The target is the bacterial ribosome maturation factor RimM.

Target sequence: MKKPDLQYLGKFIKLFSFKGELIMFSEVNPESLTNLESIFIDLNGSYIPYNTGYIKPHKKNNYRLQIKGINNEADAKYLLKKEIYISYDKKLNSKSEDIPFNIQKNFNVFNNNDFIGKVFSIINNNGQCVIEVQINSKMILIPLVNDFIEEINPKKEEIKMILPEGLLDL

Starting nanobody, numbered sequentially along the chain: QVQLVESGGGLVQAGDSLRLSCAASGRTFDILVMGWFRQAPGKERERVASINLLIGRTDYADSVKGRFTISRDNAKRTLYLQMNTLKPEDTAVYYCAAVVRSPARYWGQGTQVTVSS

The predicted pose of the binder on its target:
């Protein structure tokens, strides 16, 4: 099968039931998932389509998924830690006003323990969040994804990140 | 892993237009930000333009604003740089770059653009 044009949605992190339901971690808002009828699962470099039954919030950034055809724990177990994708030509609907991270304007941003700036604004596009940070008189867009986040400390108003080389130059 | 291959460079006259392409392959679905850099002989590599794929926002170096346009064709997984009103100072090797969710940065091999007066 030709690889479709896909975007990352999330990852299966745990089993939910003996009936084959799974918990997906995803940084998108639940409202962005309301019309999602099919997903692609990365099975060792092959992107296999599956139809979804339902998607429901479970906890912050966690969603309970039923996958059609996955009806027992043994089949669901094979999907643990697998990455989930959706087609680029399917737009995630509904603007979410909720930010999936506990952050606000003026939080201090650190990269590898070095202060780089404060959050100027938070931009949410269908649950995919980017922060604007002023660094050396330039406004830099930093994706808010778990892979870049070491820690968020709301009490100290701090975000500790480990950013890939070159991100701040883009 | 992600592989980036640039094309579309060449020799042109000042005032001409040129379009660069960057074909992405591999785990392209993890790409969050893409951009174009350039490096002239004896100079440091500098950013030309970038696009944040999560929100669709573009940014440009001051030296190219109004002349260059970055865009992406999602179906072809290809990044473009449309370069209009080229000047001799635009002469450089142009590199495509991508930053991915599994925090890494990938570079292409570069494509030469030469603008004669």

Every structure and every verdict on binding here comes from computation, not from experiment.

## Candidate 1

The nanobody receives I55V, V100F and R105K. Ile55 in CDR2 rests on the target's Ile123, Val130 and Leu141. In CDR3, Val100 grazes target Phe148, while Arg105 lies against Glu165 and Gly166, forming a salt bridge with the glutamate.

The modelled interface deteriorates sharply, so the starting design remains the running best. No reliable pose emerges. Valine may underfill the hydrophobic patch, though the substitutions cannot be judged separately.

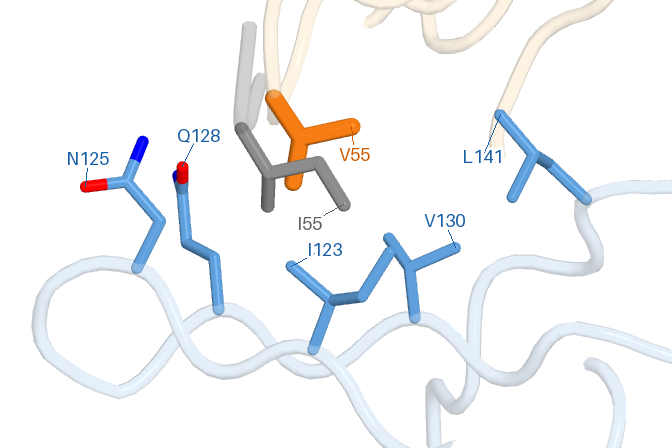
I55V beside target Ile123, Val130 and Leu141, with the old side chain gray, the new one orange and target residues blue. Here and below, any dashes link polar atoms that lie close in one sampled model; the description keeps to bonds found in a majority of the models.

## Candidate 2

This candidate combines L32D, R101H and S102G. Leu32 in CDR1 contacts the target's Pro143, Val145 and Phe148. Arg101 in CDR3 meets target Tyr8, Val145 and Asp147 and pairs with Glu27; its neighbor Ser102 brushes Asp147.

By the model, it is far less likely to bind than the running best. Its placement is uncertain. Burying aspartate against nonpolar residues is probably costly, and histidine lacks arginine's reach and dependable charge.

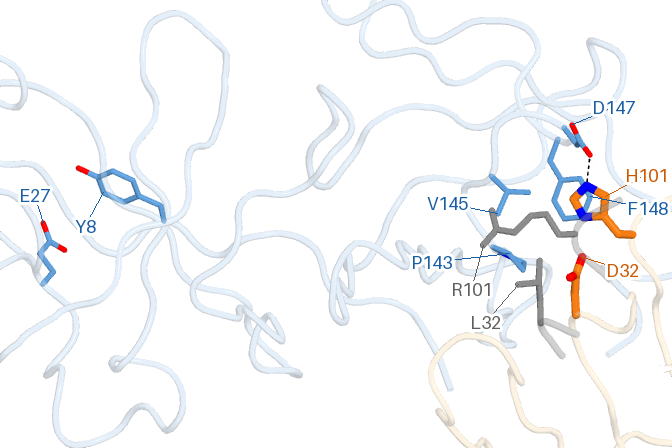
R101H and L32D with target Glu27, Pro143, Val145, Asp147 and Phe148.

## Candidate 3

The substitutions are L54V, R57P and V100P. In CDR2, Leu54 contacts target Gln128, Val130 and Pro143, and its backbone hydrogen-bonds to Asn125. Arg57 pairs with target Glu132 and leans on Leu141. Val100 only skims target Phe148.

The set is predicted to be severely damaging and is dropped. With no trustworthy pose to inspect, one possibility is that the prolines distort CDR2 and CDR3; valine also has less reach than leucine.

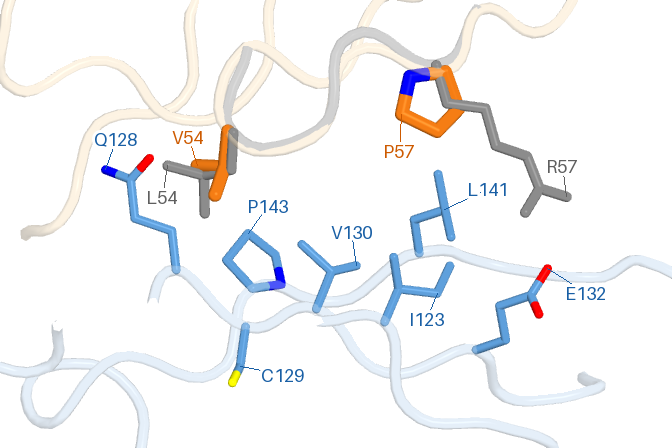
L54V and R57P with target Gln128, Val130, Glu132, Leu141 and Pro143.

## Candidate 4

Here D30K accompanies V99M. Asp30 in CDR1 hydrogen-bonds to the target's Tyr85 but sits near the like-charged Glu83. Val99 in CDR3 contacts target Pro164, Leu167 and Leu170.

Against the running best, the modelled interface deteriorates greatly, and no dependable pose is found. Lysine should relieve the repulsion and methionine remains hydrophobic, so the contacts do not explain this result.

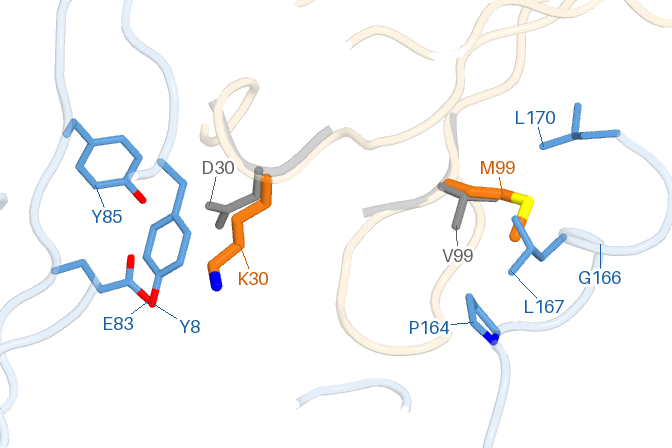
V99M and D30K with target Glu83, Tyr85, Pro164, Leu167 and Leu170.

## Candidate 5

P103V and R105Q both alter CDR3. Pro103 sits against the target's Phe148 and Pro164, and Arg105 supplies the salt bridge to target Glu165.

The candidate is much less likely to bind, by the model, and is set aside. It cannot be placed with confidence. Proline's ring may both shape the loop and fit the nonpolar surface, although the accompanying substitution prevents firm attribution.

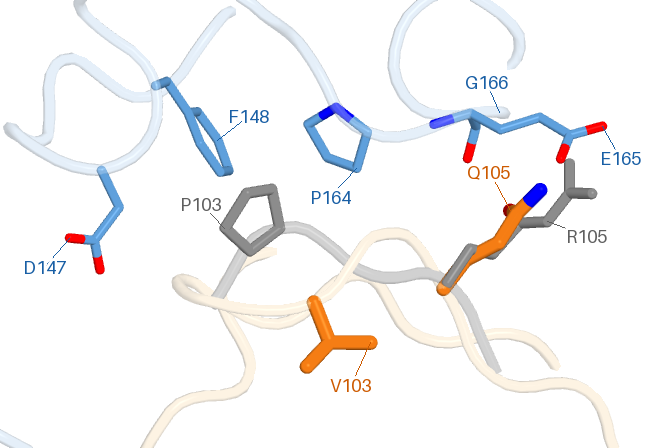
R105Q and P103V with target Phe148, Pro164, Glu165 and Gly166.

## Candidate 6

This set comprises I55M, R101K, A104L and R105G. Ile55 covers target Ile123, Val130 and Leu141. Arg101 and Arg105 pair with target Glu27 and Glu165 respectively, and Ala104 lightly touches target Pro164.

The prediction is heavily damaging, leaving the running best unchanged and the pose unresolved. Methionine preserves hydrophobicity and lysine preserves charge, so side-chain shape may matter. Glycine could also loosen CDR3.

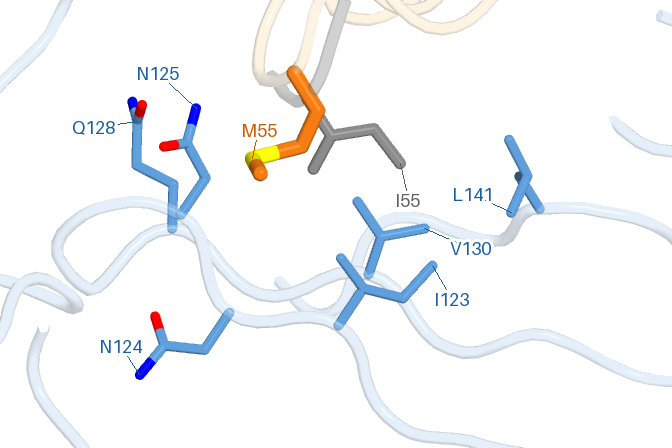
I55M with target Ile123, Asn125, Val130 and Leu141.

## Candidate 7

L32Y and P103F introduce aromatic rings. Leu32 contacts target Pro143, Val145 and Phe148, and Pro103 shares Phe148 while also touching Pro164.

The modelled interface deteriorates markedly, and neither substitution is kept. No credible pose results. Both rings might crowd the space around target Phe148, where smaller nonpolar side chains already fit.

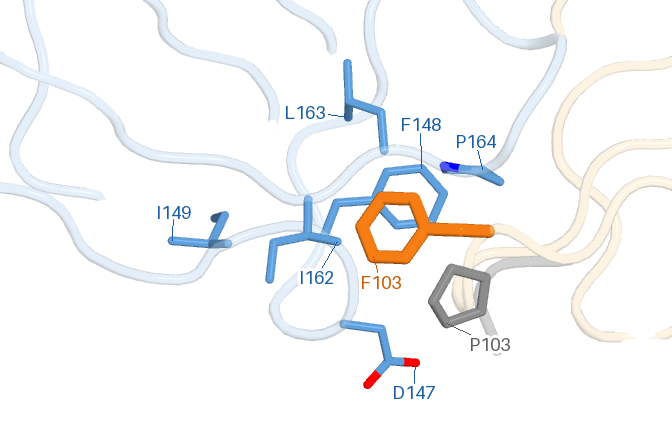
P103F with target Asp147, Phe148, Ile162 and Pro164.

## Candidate 8

The nanobody takes L32M, N52E, L54I and S102A. Leu32 and Leu54 occupy the surface around target Pro143. Asn52 in CDR2 grazes target Val130, Leu141 and Pro143, while Ser102 grazes target Asp147.

By the model, this version is far less likely to bind than the running best. Its pose is unreliable. Glutamate brings a charge to a hydrophobic patch, a plausible cost, and the leucine replacements may fit less well.

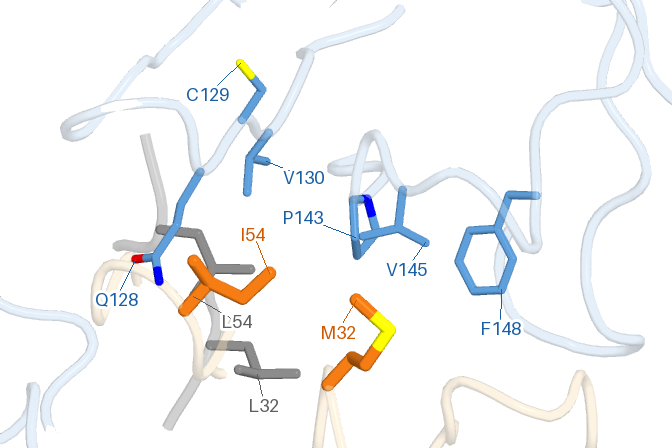
L54I and L32M with target Gln128, Val130, Pro143, Val145 and Phe148.

## Candidate 9

F29W, D30R and V33K change CDR1, and N52F changes CDR2. Phe29 contacts target Lys3, Leu6, Tyr47 and Tyr85. Asp30 bonds to target Tyr85 near Glu83, Val33 touches target Leu170, and Asn52 skirts the patch around target Val130.

The combination is predicted to be damaging and is discarded. It yields no convincing pose. Lysine seems poorly matched to target Leu170, and the added bulk elsewhere may interfere too.

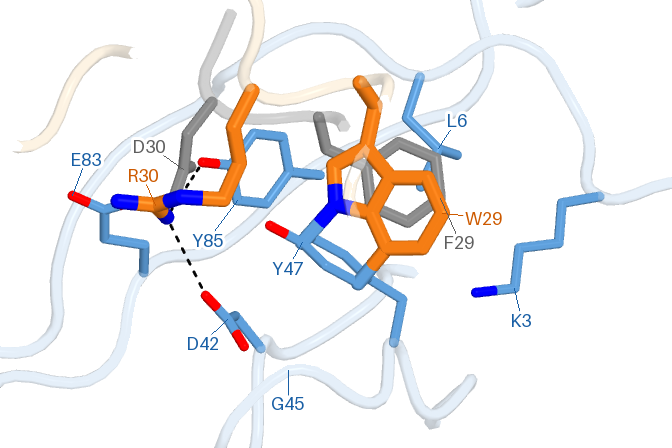
F29W and D30R with target Lys3, Leu6, Tyr47, Glu83 and Tyr85.

## Candidate 10

S102K and R105K place lysines in CDR3. Ser102 has only marginal contact with target Asp147, while Arg105 pairs with target Glu165.

The modelled interface deteriorates, so the starting design is still the running best. The pose is again uncertain. Both lysines could in principle pair with nearby acids, and the contacts offer no clear explanation.

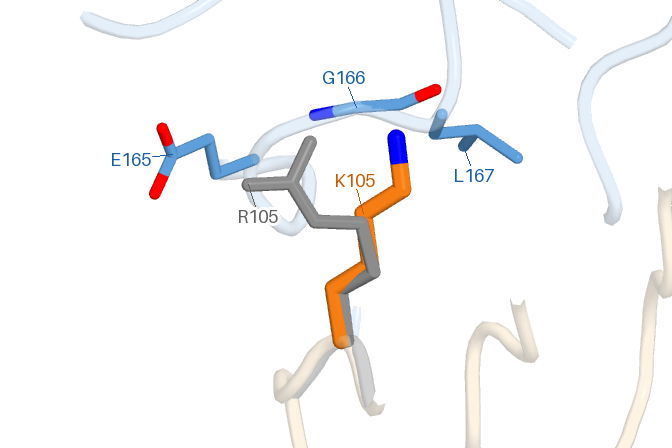
R105K with target Glu165, Gly166 and Leu167.

## Candidate 11

This candidate carries L54F, R57G, V99E and R105Y. Leu54 contacts target Gln128, Val130 and Pro143, and Val99 meets target Pro164, Leu167 and Leu170. Arg57 and Arg105 form salt bridges with target Glu132 and Glu165 respectively.

It is much less likely to bind, by the model, and goes no further. No firm pose emerges. Glutamate probably suits the target's leucines poorly, and glycine leaves no side chain to cover target Leu141.

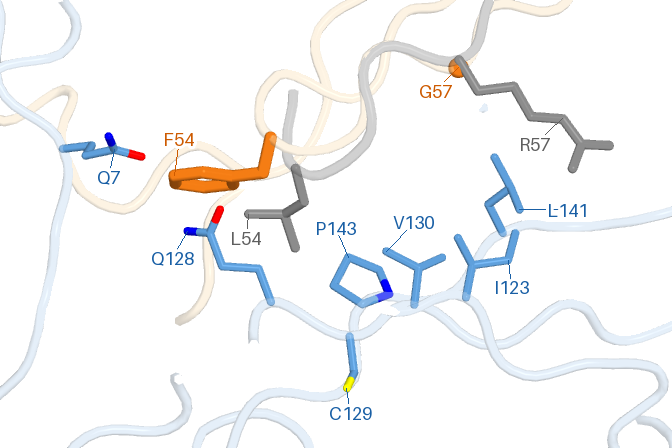
L54F and R57G with target Gln128, Val130, Leu141 and Pro143.

## Candidate 12

F29D and R105D introduce aspartates. Phe29 lies against target Lys3, Leu6, Tyr47 and Tyr85; Arg105 contacts target Gly166 and pairs with Glu165.

The modelled interface improves, making this the running best. Asp29 has no stable target contact, while Asp105 touches target Gly166 and hydrogen-bonds to its backbone. The nanobody's Arg27 loses its salt bridges to target Asp42 and Glu83, and Asp30 loses its bond to target Tyr85. These contacts and the Glu165 salt bridge appear dispensable. Releasing this part of CDR1 may let the rest settle better, but neither substitution is tested alone.

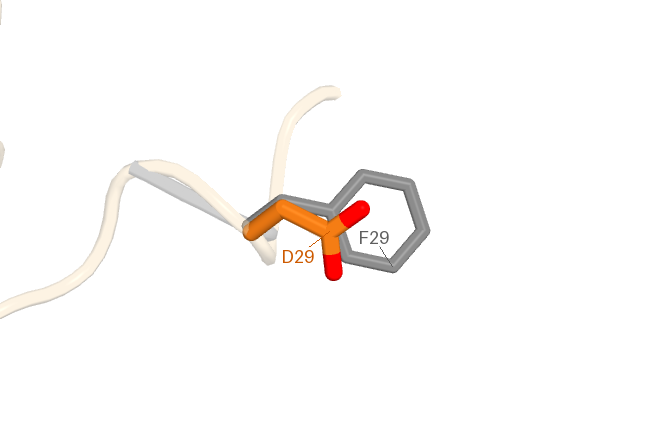
F29D, with no target residue close enough to be drawn.

## Candidate 13

The substitutions are V33T, G35A, N52L and L54Q. Val33 now contacts target Pro143 and Leu170, and Gly35 grazes Leu170. Asn52 borders target Val130, Leu141 and Pro143, while Leu54 rests on target Gln128, Val130 and Pro143.

They are predicted to be severely damaging, so candidate 12 stays the running best. The complex has no reliable pose. Threonine and glutamine add polar groups against largely nonpolar surfaces, which may be the cost.

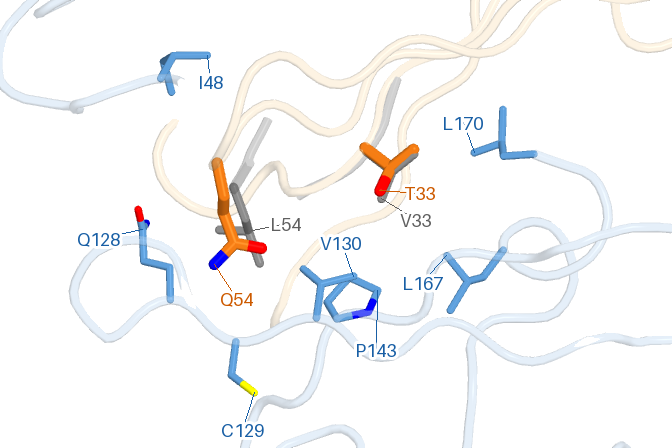
L54Q and V33T with target Gln128, Val130, Pro143 and Leu170.

## Candidate 14

V33I, V99W and D105M come next. Val33 touches target Pro143 and Leu170, Val99 touches target Pro164, Leu167 and Leu170, and Asp105 bonds to the backbone of target Gly166.

The candidate is more likely to bind, by the model, and becomes the running best. Ile33 and Trp99 keep the valines' contacts. Ile33 also reaches target Leu167, and Trp99 adds target Gly166 and a hydrogen bond to the Glu165 backbone. Met105 merely brushes this loop. The nanobody's Phe37 loses target Asp169, and Ser50 loses its hydrogen bond and close contact with target Leu170. Fuller hydrophobic coverage plausibly outweighs these losses, though credit belongs to the set.

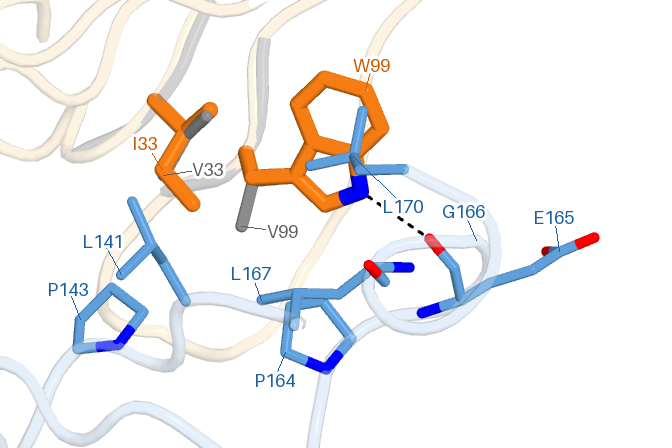
V99W and V33I with target Pro143, Pro164, Glu165, Gly166, Leu167 and Leu170.

## Candidate 15

This candidate combines D29F, L54Y, R101I and A104P. Asp29 has no lasting target contact, and Leu54 sits on target Gln128, Val130 and Pro143. Arg101 now rests against target Asp147, while Ala104 grazes target Pro164.

The modelled interface deteriorates steeply, and candidate 14 remains the running best. No dependable pose is available. Tyrosine may be too bulky at position 54, as phenylalanine may have been, and isoleucine cannot complement the target's aspartate. The effect of restoring Phe29 cannot be separated out.

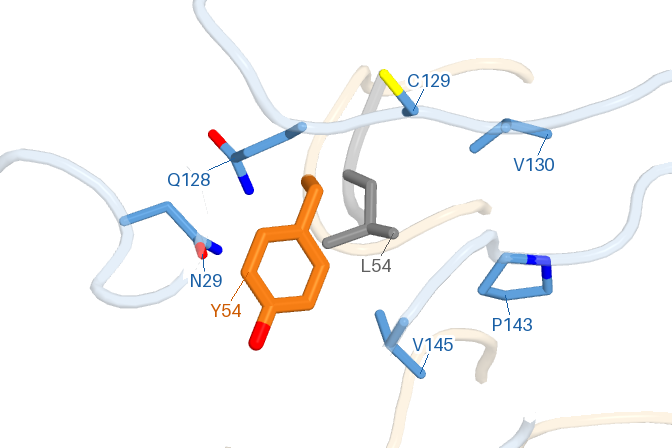
L54Y with target Gln128, Val130, Pro143 and Val145.

## Candidate 16

S50R is paired with R101F. Ser50 in CDR2 has only slight contact with target Leu170, and Arg101 lies against target Asp147.

The pair is predicted to be very damaging and is not retained. Its placement is uncertain. Arginine may crowd target Leu170, while phenylalanine removes a positive charge beside an acid. Every set that replaces Arg101 has fared poorly, suggesting that this side chain matters.

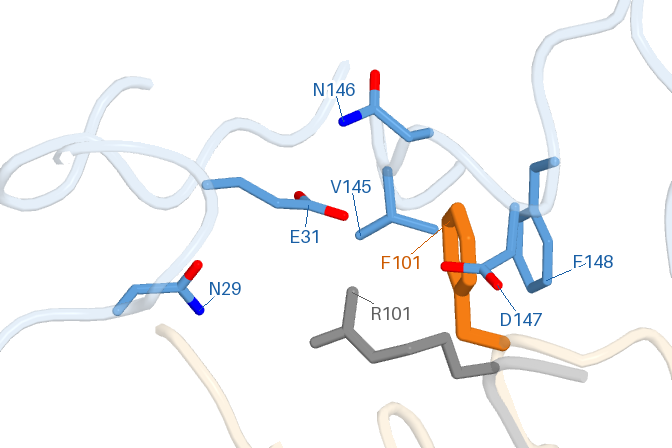
R101F with target Val145, Asn146, Asp147 and Phe148.

## Candidate 17

The substitutions are L54M, R57F, A104M and M105R. Leu54 contacts target Gln128, Val130 and Pro143 and bonds through its backbone to Asn125. Arg57 touches target Leu141 and pairs with Glu132. Ala104 and Met105 graze the target loop around Pro164.

Together they are predicted to be advantageous, giving a new running best. Met54 preserves the leucine's contacts, perhaps because its flexible, unbranched chain adapts to the surface. Phe57 keeps target Leu141 without the salt bridge, suggesting that nonpolar cover suffices. Met104 remains marginal, and Arg105 restores the salt bridge to target Glu165. The nanobody's Arg101 regains target Val145, while its Phe37 loses target Leu170. No single substitution can be credited.

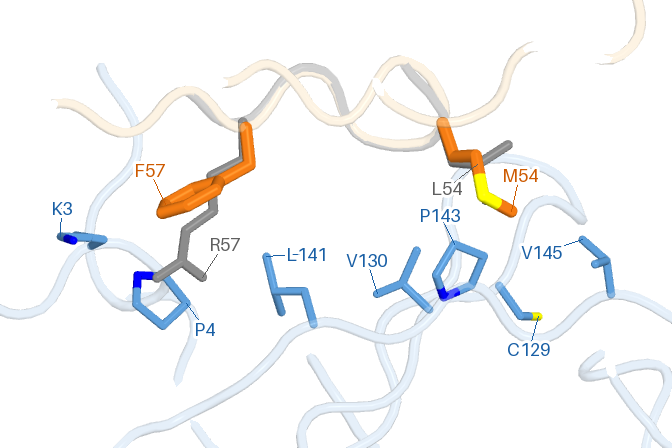
L54M and R57F with target Val130, Leu141, Pro143 and Val145.

## The resulting design

Candidate 17 is the best overall, differing from the start by F29D, V33I, L54M, R57F, V99W and A104M. By the model, it is far more likely to bind than the starting nanobody, though its interface is predicted with only moderate confidence.

Final sequence: QVQLVESGGGLVQAGDSLRLSCAASGRTDDILIMGWFRQAPGKERERVASINLMIGFTDYADSVKGRFTISRDNAKRTLYLQMNTLKPEDTAVYYCAAWVRSPMRYWGQGTQVTVSS

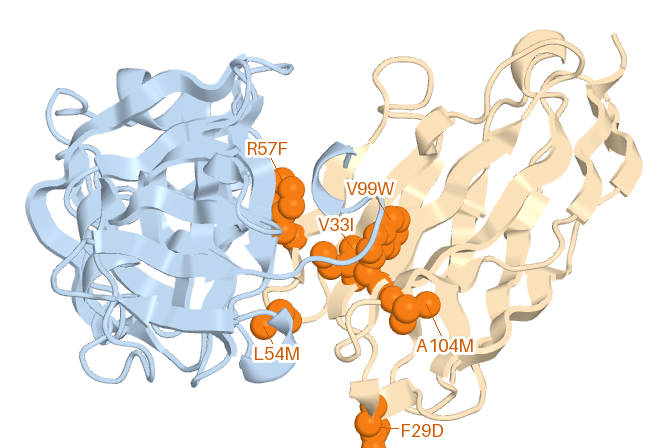
The final complex, with the target pale blue, the nanobody pale orange and side chains that differ from the start as orange spheres.

## What RimM wants from a binder

The predictions favor hydrophobic coverage of the target's C-terminal region. In CDR2, Met54, Ile55 and Phe57 cover the strand surface formed by target Ile123, Gln128, Val130, Leu141 and Pro143, with a backbone hydrogen bond to Asn125. In CDR1, aliphatic Leu32 and Ile33 span target Pro143, Val145, Phe148 and Leu170. In CDR3, compact Pro103 fits against target Phe148 and Pro164, while the large Trp99 covers Pro164, Leu167 and Leu170 and bonds to the Glu165 backbone.

Arginines complement nearby target acids: Arg101 pairs with Asp147 and Arg105 with Glu165. Position 105 appears the more permissive, since improving sets also carry aspartate or methionine there. The original contacts of nanobody Arg27, Phe29 and Asp30 seem unnecessary.

The predictions disfavor sets that put polar or charged side chains at nanobody positions 32, 33, 54 or 99, aromatic or beta-branched ones at 54, or proline or glycine at 57, as well as those replacing Leu32, Ile55, Arg101 or Pro103. Because substitutions always come in groups, these preferences remain inferences.